Variants of a nanobody against a MarR-type protein

The target is an HTH marR-type domain-containing protein from Bacillales.

Target sequence: MNMKRNDYHLDDSLGYKLFQASRLMNSRLNRNFKDNDFNLSYEQWQVLSRLFDEDGQTQNQLAIRNERDQAGISRLIDNLIKRNLVRRVPQKDDRRVNLIYLTEETKAVQHELEALATMTINQASMNIDPKELEITLRILDQIRKNLE

Starting nanobody, numbered sequentially along the chain: QVQLQESGGGLVQAGGSLRLSCTTSGFTSNPALLSWFRQAPGEEREFVGAIRVRRGITYYADSVKGRFTISRDNAKNTFYLQMNSLKTEDTAVYYCAALERMDLAFMKPEAYSYWGQGTQVTVSS

Computed backbone of the complex, before any changes:
Amino acid sequence: MNMKRNDYHLDDSLGYKLFQASRLMNSRLNRNFKDNDFNLSYEQWQVLSRLFDEDGQTQNQLAIRNERDQAGISRLIDNLIKRNLVRRVPQKDDRRVNLIYLTEETKAVQHELEALATMTINQASMNIDPKELEITLRILDQIRKNLE
Amino acid sequence: QVQLQESGGGLVQAGGSLRLSCTTSGFTSNPALLSWFRQAPGEEREFVGAIRVRRGITYYADSVKGRFTISRDNAKNTFYLQMNSLKTEDTAVYYCAALERMDLAFMKPEAYSYWGQGTQVTVSS
């Protein structure tokens, strides 16, 4: 009885291609921030981007929306507070609940940060047909759904 | 040693205009951010606006947006605050300040180590 060999090759695998693409995009975003006088990481950007969409969220809401555990989101938020990017404000009706708000300085630089995020996407998407990129994004969404 | 010096303050009627200048010297390299603050009697020093030296990007407090403009003359190490449509609430001592490195606390006076001595602006009704 002949056993079928697996034709798996790491460099051609879906998992490795996703890992390398994600790593390079995140590294480029970090570099684009640093080159423009922002000492900001892609993880911190993800939290800020949620708050640009809707300011005044709880730490738990941010953890869920960024698919991070409580310890991970807590460290990110503490670092953002230390750097004056966000602030904690006790909720008026329940002071045991803290809401995370953008500082005025962070609001003032929002368009610059969004432009750098867009520039990073444009750099990664160079020479890609927009139709094929749209298909790729749908495929990435399906992959997430299959593994949830 | 780093020095900042404001000029151009004075008395102006409401609705009028005034231009402040700040001359900088003594920086080893260009500062990252040049800013204007103001302080009315009995109040804390408040952010008015700033300009990024390298990129020319400007930031303004909501209370002055659309009325005040910051510009810079690289050749003279001077930056300006053009104040239009002045209101009595704009009466204050105006200070220029500088950050050597960009700091996202730049709207807080506590972030700044370098200050001018101030120039009085008085807006009469």
């Amino acid at each position: 009885m002949n056993m079928k060999r697996n034709d798996y090759h790491l460099d051609d695998s879906l998992g490795y291609k996703l890992f390398q693409a994600s790593r390079l995009m995140n590294s480029r975003l970090n570099r684009n921030f640093k080159d423009n006088d922002f000492n900001l990481s892609y993880e911190q950007w993800q939290v800020l981007s949620r708050l640009f969409d809707e300011d005044g969220q709880t730490q738990n809401q941010l953890a869920i929306r960024n698919e991070r555990d409580q310890a991970g989101i807590s460290r990110l938020i503490d670092n953002l507070i230390k750097r004056n990017l966000v602030r904690r404000v006790p909720q008026k009706d329940d002071r045991r609940v803290n809401l995370i708000y953008l500082t005025e300085e962070t609001k003032a630089v929002q368009h610059e940060l969004e432009a750098l995020a867009t520039m990073t996407i444009n750099q990664a998407s160079m020479n890609i047909d927009p139709k094929e990129l749209e298909i790729t994004l749908r495929i990435l969404d399906q992959i997430r759904k299959n593994l949830e | 040693q780093v020095q900042l010096q404001e000029s151009g303050g004075g008395l102006v009627q409401a609705g009028g205009s005034l231009r402040l200048s700040c001359t900088t010297s003594g920086f080893t390299s260009n500062p990252a951010l040049l800013s204007w603050f103001r302080q009315a009697p009995g109040e804390e020093r408040e952010f008015v606006g700033a300009i990024r030296v390298r990129r020319g990007i400007t930031y303004y407090a909501d209370s002055v947006k659309g009325r005040f403009t910051i510009s810079r003359d690289n050749a003279k190490n001077t930056f300006y605050l053009q104040m239009n449509s002045l209101k009595t609430e704009d009466t204050a001592v105006y200070y220029c300040a500088a950050l050597e490195r960009m700091d996202l606390a730049f709207m807080k006076p506590e972030a700044y180590s370098y200050w001018g001595q101030g120039t009085q602006v008085t807006v009469s009704s």

All structures and binding effects described here, however plausible, are computed rather than measured.

The first mutant, Y59K, is predicted to bind far less tightly than the starting design. Y59, in the binder's CDR2 loop, rests against target residues A108, V109 and E112 and hydrogen-bonds to E112. Lysine could in principle pair with that glutamate, but it lacks the ring's flat surface, and no reliable bound structure emerges.

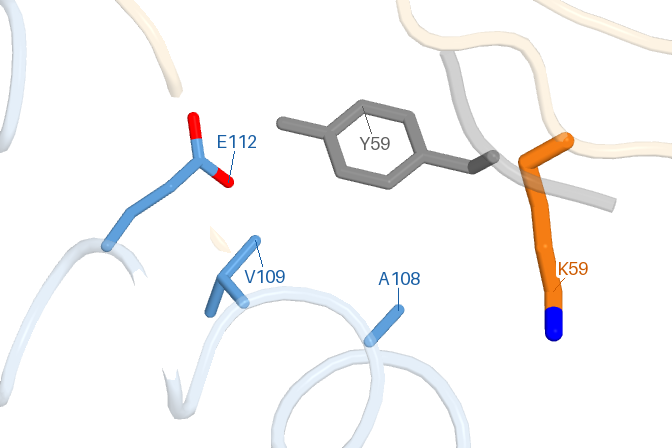
Y59K, with the old side chain in gray, the new one in orange and target residues A108, V109 and E112 in blue. In every panel, a dashed line is a polar contact in that particular model; the text follows the consensus of the predictions, so the two can differ.

With Y59R in place, the binder's hold is expected to loosen greatly. Arginine offers a flat, charged group capable of hydrogen bonding, yet the complex cannot be modelled with confidence. Attraction to the target's E112 apparently does not substitute for the tyrosine's fit.

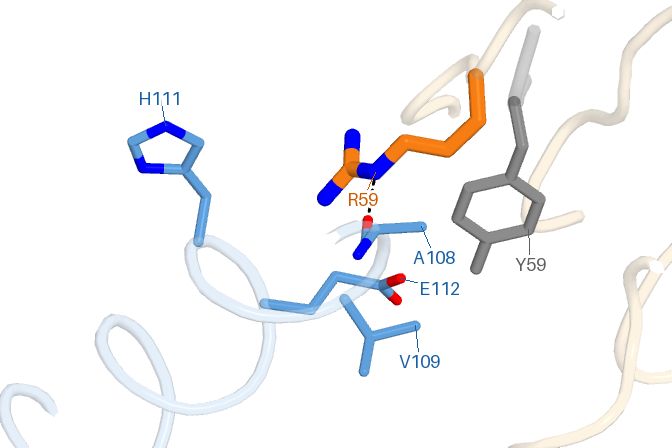
Y59R beside target residues A108, V109, H111 and E112.

Compared with the starting design, the Y59D mutant shows a large loss of predicted affinity. Its placement is uncertain, but a short carboxylate would plausibly give up the packing on the target's A108 and V109 and repel E112. Y59 is retained.

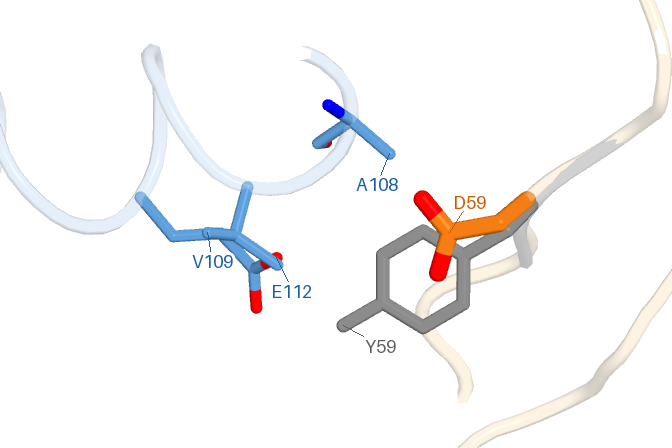
Y59D, laid onto the earlier design's pose, with target residues A108, V109 and E112.

For R55N, also in CDR2, predicted binding goes up. The arginine hydrogen-bonds to the target's N36, whereas the shorter, neutral asparagine only grazes the target's E112. These contacts do not explain the gain, but the mutant becomes the best design so far.

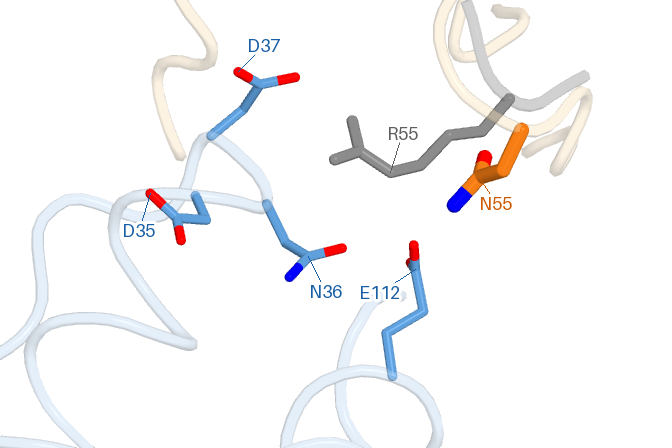
R55N among target residues D35, N36, D37 and E112.

Next comes Y59K on the R55N background, predicted to be much looser than the best design so far. The tyrosine's contacts with the target's A108, V109 and E112 again give way to an uncertain complex, suggesting that R55N does not ease the dependence on Y59.

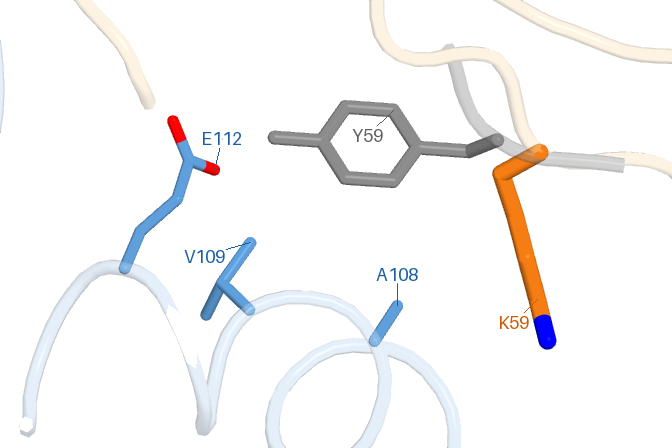
Y59K in the R55N background, with target residues A108, V109 and E112.

Judged against the best design so far, the M102F mutant has a firmer modelled hold. In the binder's CDR3, methionine and phenylalanine both lie against target loop residues D37 and F38, and the rigid ring may suit the aromatic F38 better than a flexible chain does. The gain comes even though binder R52 loses contact with F38 and binder K108 loses a hydrogen bond to the target's N84. M102F is carried forward with R55N.

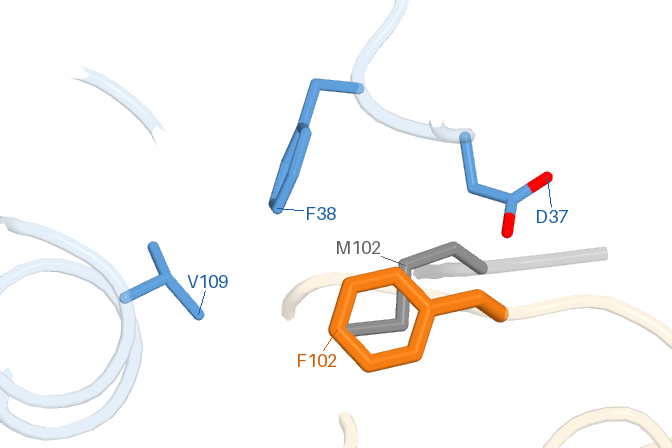
M102F near target residues D37, F38 and V109.

F102A probably leaves the binder far less tightly bound, according to the prediction. A methyl group cannot cover the surface that the ring occupies on the target's D37 and F38, which may be why no dependable binding arrangement is found.

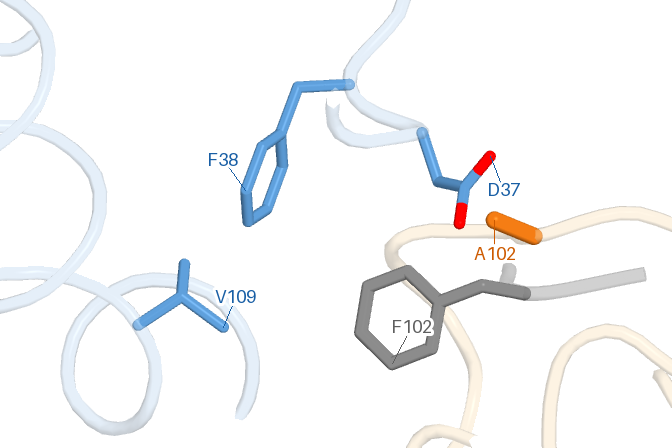
F102A with target residues D37, F38 and V109.

When F102E is present, the hold is expected to weaken sharply. The bound geometry is again unresolved, but glutamate would bring a negative charge beside the target's acidic D37 and offer little to the nonpolar F38. F102 stays.

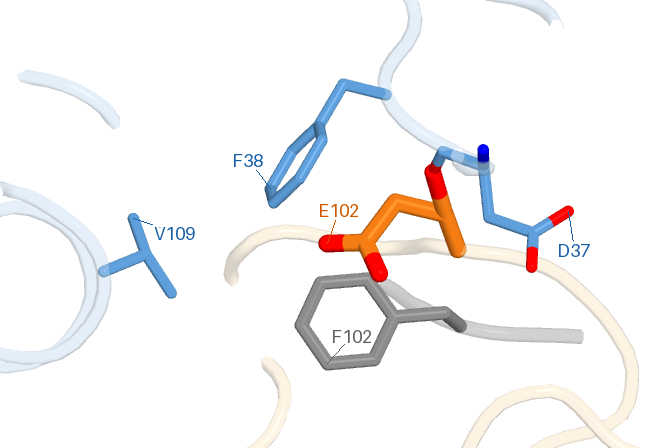
F102E beside target residues D37, F38 and V109.

In comparison to the best design so far, the binder carrying I57T shows little change in predicted affinity. Isoleucine and the smaller, more polar threonine both sit against the target's E112, so either branched side chain seems adequate at this CDR2 position. Binder K108 regains its hydrogen bond to the target's N84 without evident benefit, and the mutation is not kept.

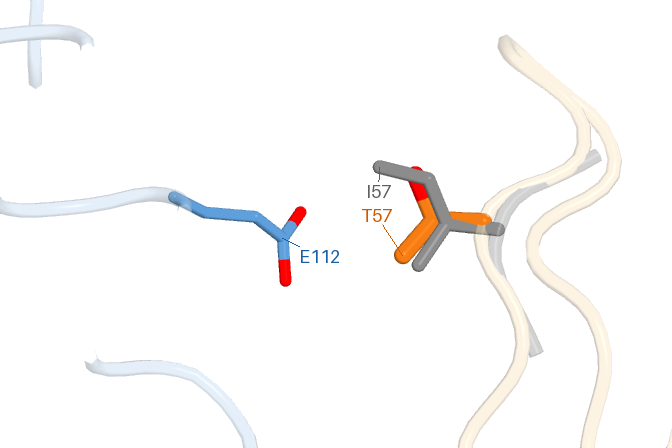
I57T next to target residue E112.

For Y59R, now on the R55N/M102F background, computed binding falls steeply. Replacing the ring that lies on the target's A108, V109 and E112 once more leaves no trustworthy complex, so the gains elsewhere do not appear to compensate.

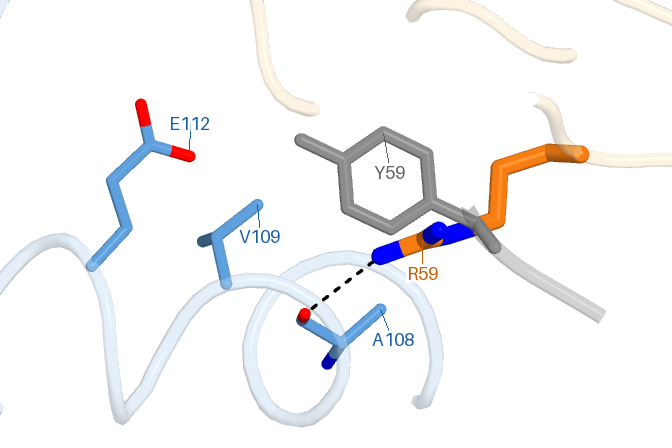
Y59R in the R55N/M102F background, with target residues A108, V109 and E112.

The next mutant is R52N, predicted to be looser than the best design so far. R52 reaches from CDR2 to form salt bridges with the target's D37 and E112 and a hydrogen bond to the backbone of its N36. Asparagine, short and uncharged, only brushes D37. The lost charge pairing probably accounts for the decline, which a restored hydrogen bond from binder K108 to the target's N84 does not offset.

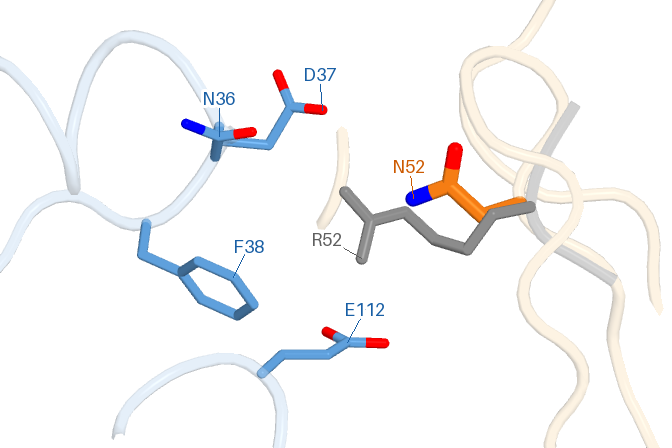
R52N among target residues N36, D37, F38 and E112.

Set against the best design so far, the Y59W mutant's modelled hold is far looser. Tryptophan still lies on the target's A108 and V109 and adds a hydrogen bond to the A108 backbone, but it loses the tyrosine's packing and hydrogen bond with E112. Binding suffers even though binder D62 no longer sits near the target's like-charged E104. An aromatic ring alone seems insufficient here; tyrosine's size and hydroxyl may both matter.

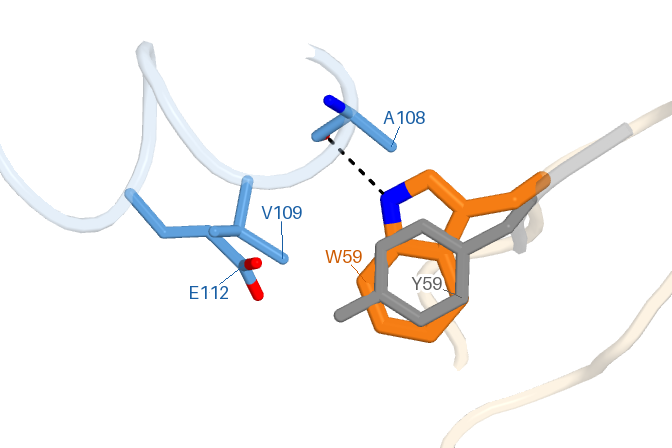
Y59W with target residues A108, V109 and E112.

R52K is predicted to leave the binder bound about as tightly as before. Lysine keeps the salt bridge to the target's E112 while giving up arginine's links to D37 and the N36 backbone. Taken with R52N, this suggests that a positive charge reaching E112 is the main requirement. The best design so far keeps R52.

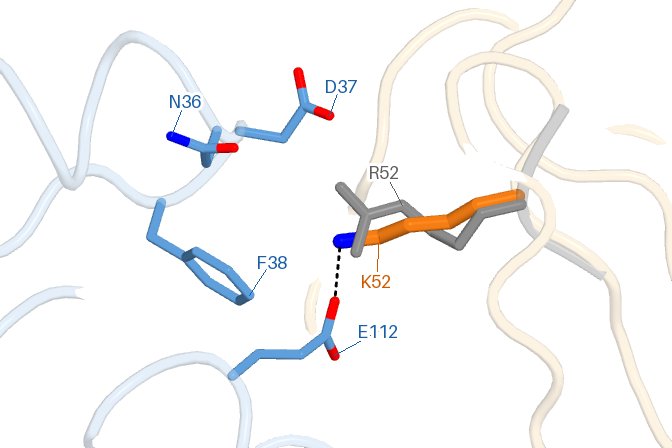
R52K near target residues N36, D37, F38 and E112.

With R52Y in place, the hold is expected to loosen greatly. Tyrosine hydrogen-bonds to the target's D37 but cannot reproduce the arginine's salt bridges, and binder Y59 stops packing against the target's E112, although binder K108 recovers its hydrogen bond to the target's N84. Disturbing Y59 as well as removing the charge may explain why this costs more than asparagine does.

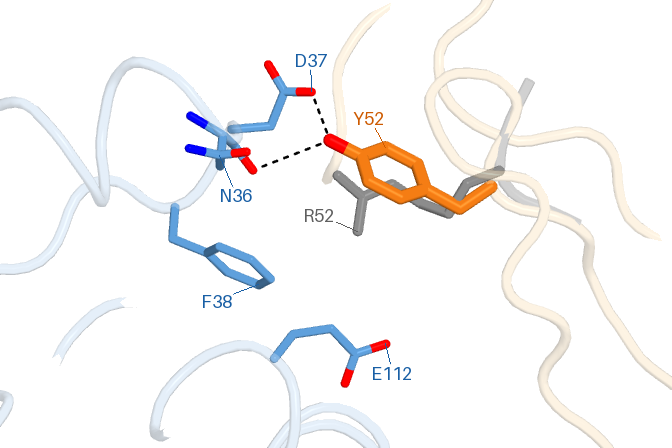
R52Y beside target residues N36, D37, F38 and E112.

Relative to the best design so far, the F106R mutant shows a large loss of predicted affinity. F106, in CDR3, leans on the target's E105. Arginine might seem a natural partner for that glutamate, yet the mutant cannot be placed reliably. The ring may supply packing or support the loop's shape, though a single substitution cannot distinguish these roles.

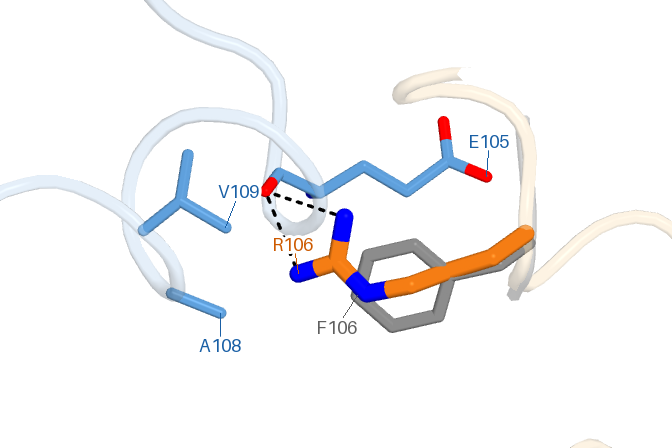
F106R with target residues E105, A108 and V109.

For L104F, predicted binding rises. This CDR3 leucine contacts the target's F38, L85, E105 and V109. Phenylalanine exchanges the E105 contact for one with the target's L40, keeps the others, and preserves the backbone hydrogen bond to the target's N84. The larger ring probably fills this hydrophobic pocket more completely, and L104F joins R55N/M102F in the best design so far.

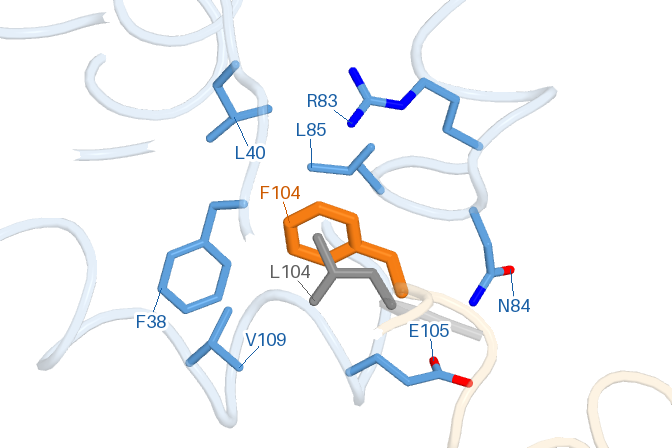
L104F among target residues F38, L40, R83, N84, L85, E105 and V109.

F104Y follows, with predicted binding about level with the best design so far. Tyrosine stays against the target's F38 and L85 and keeps the backbone bond to N84, but packs against R83 and N84 instead of L40 and V109 and hydrogen-bonds to the F38 backbone. Binder F106 meanwhile gains contact with the target's V109. These changes appear to balance, suggesting that ring bulk matters more than touching L40 in particular. F104 is retained.

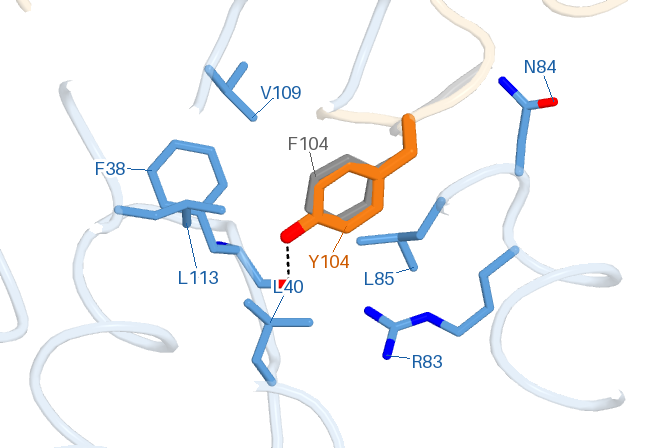
F104Y with target residues F38, L40, R83, N84, L85, V109 and L113.

The best design overall carries R55N/M102F/L104F. It is predicted to bind far more tightly than the starting nanobody, and its interface is modelled with confidence.

Final sequence: QVQLQESGGGLVQAGGSLRLSCTTSGFTSNPALLSWFRQAPGEEREFVGAIRVRNGITYYADSVKGRFTISRDNAKNTFYLQMNSLKTEDTAVYYCAALERFDFAFMKPEAYSYWGQGTQVTVSS

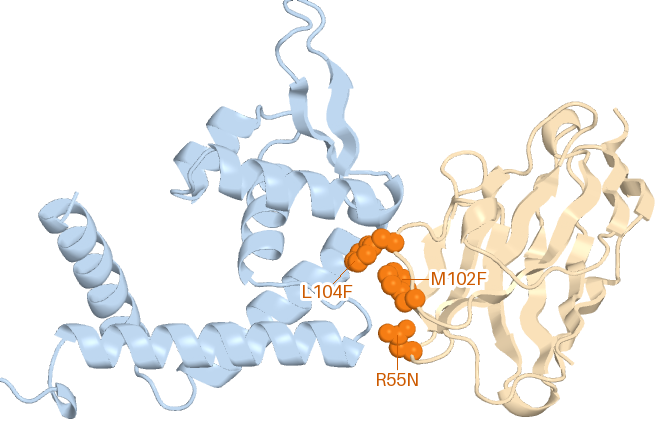
The whole final complex, with the target in pale blue, the binder in pale orange and the R55N/M102F/L104F side chains as orange spheres.

Against this target, the predictions favor aromatic packing from CDR3 combined with specific polar contacts from CDR2. Binder position 102 does best with phenylalanine against the target's D37 and F38. Position 104 takes phenylalanine or tyrosine in the pocket around the target's F38 and L85, and position 106 prefers phenylalanine to arginine beside the target's E105. In CDR2, position 59 favors tyrosine over every alternative tried, probably because it both covers the target's A108 and V109 and hydrogen-bonds to E112, while position 52 calls for arginine or lysine to pair with that same glutamate. Position 55 does better with asparagine than arginine, and position 57 accepts isoleucine or threonine.

The predictions argue against a neutral residue at binder position 52, a very small or acidic one at 102, and tryptophan at 59. They also argue against trading the rings at 59 and 106 for charged side chains, even where a nearby glutamate on the target makes a positive charge look attractive.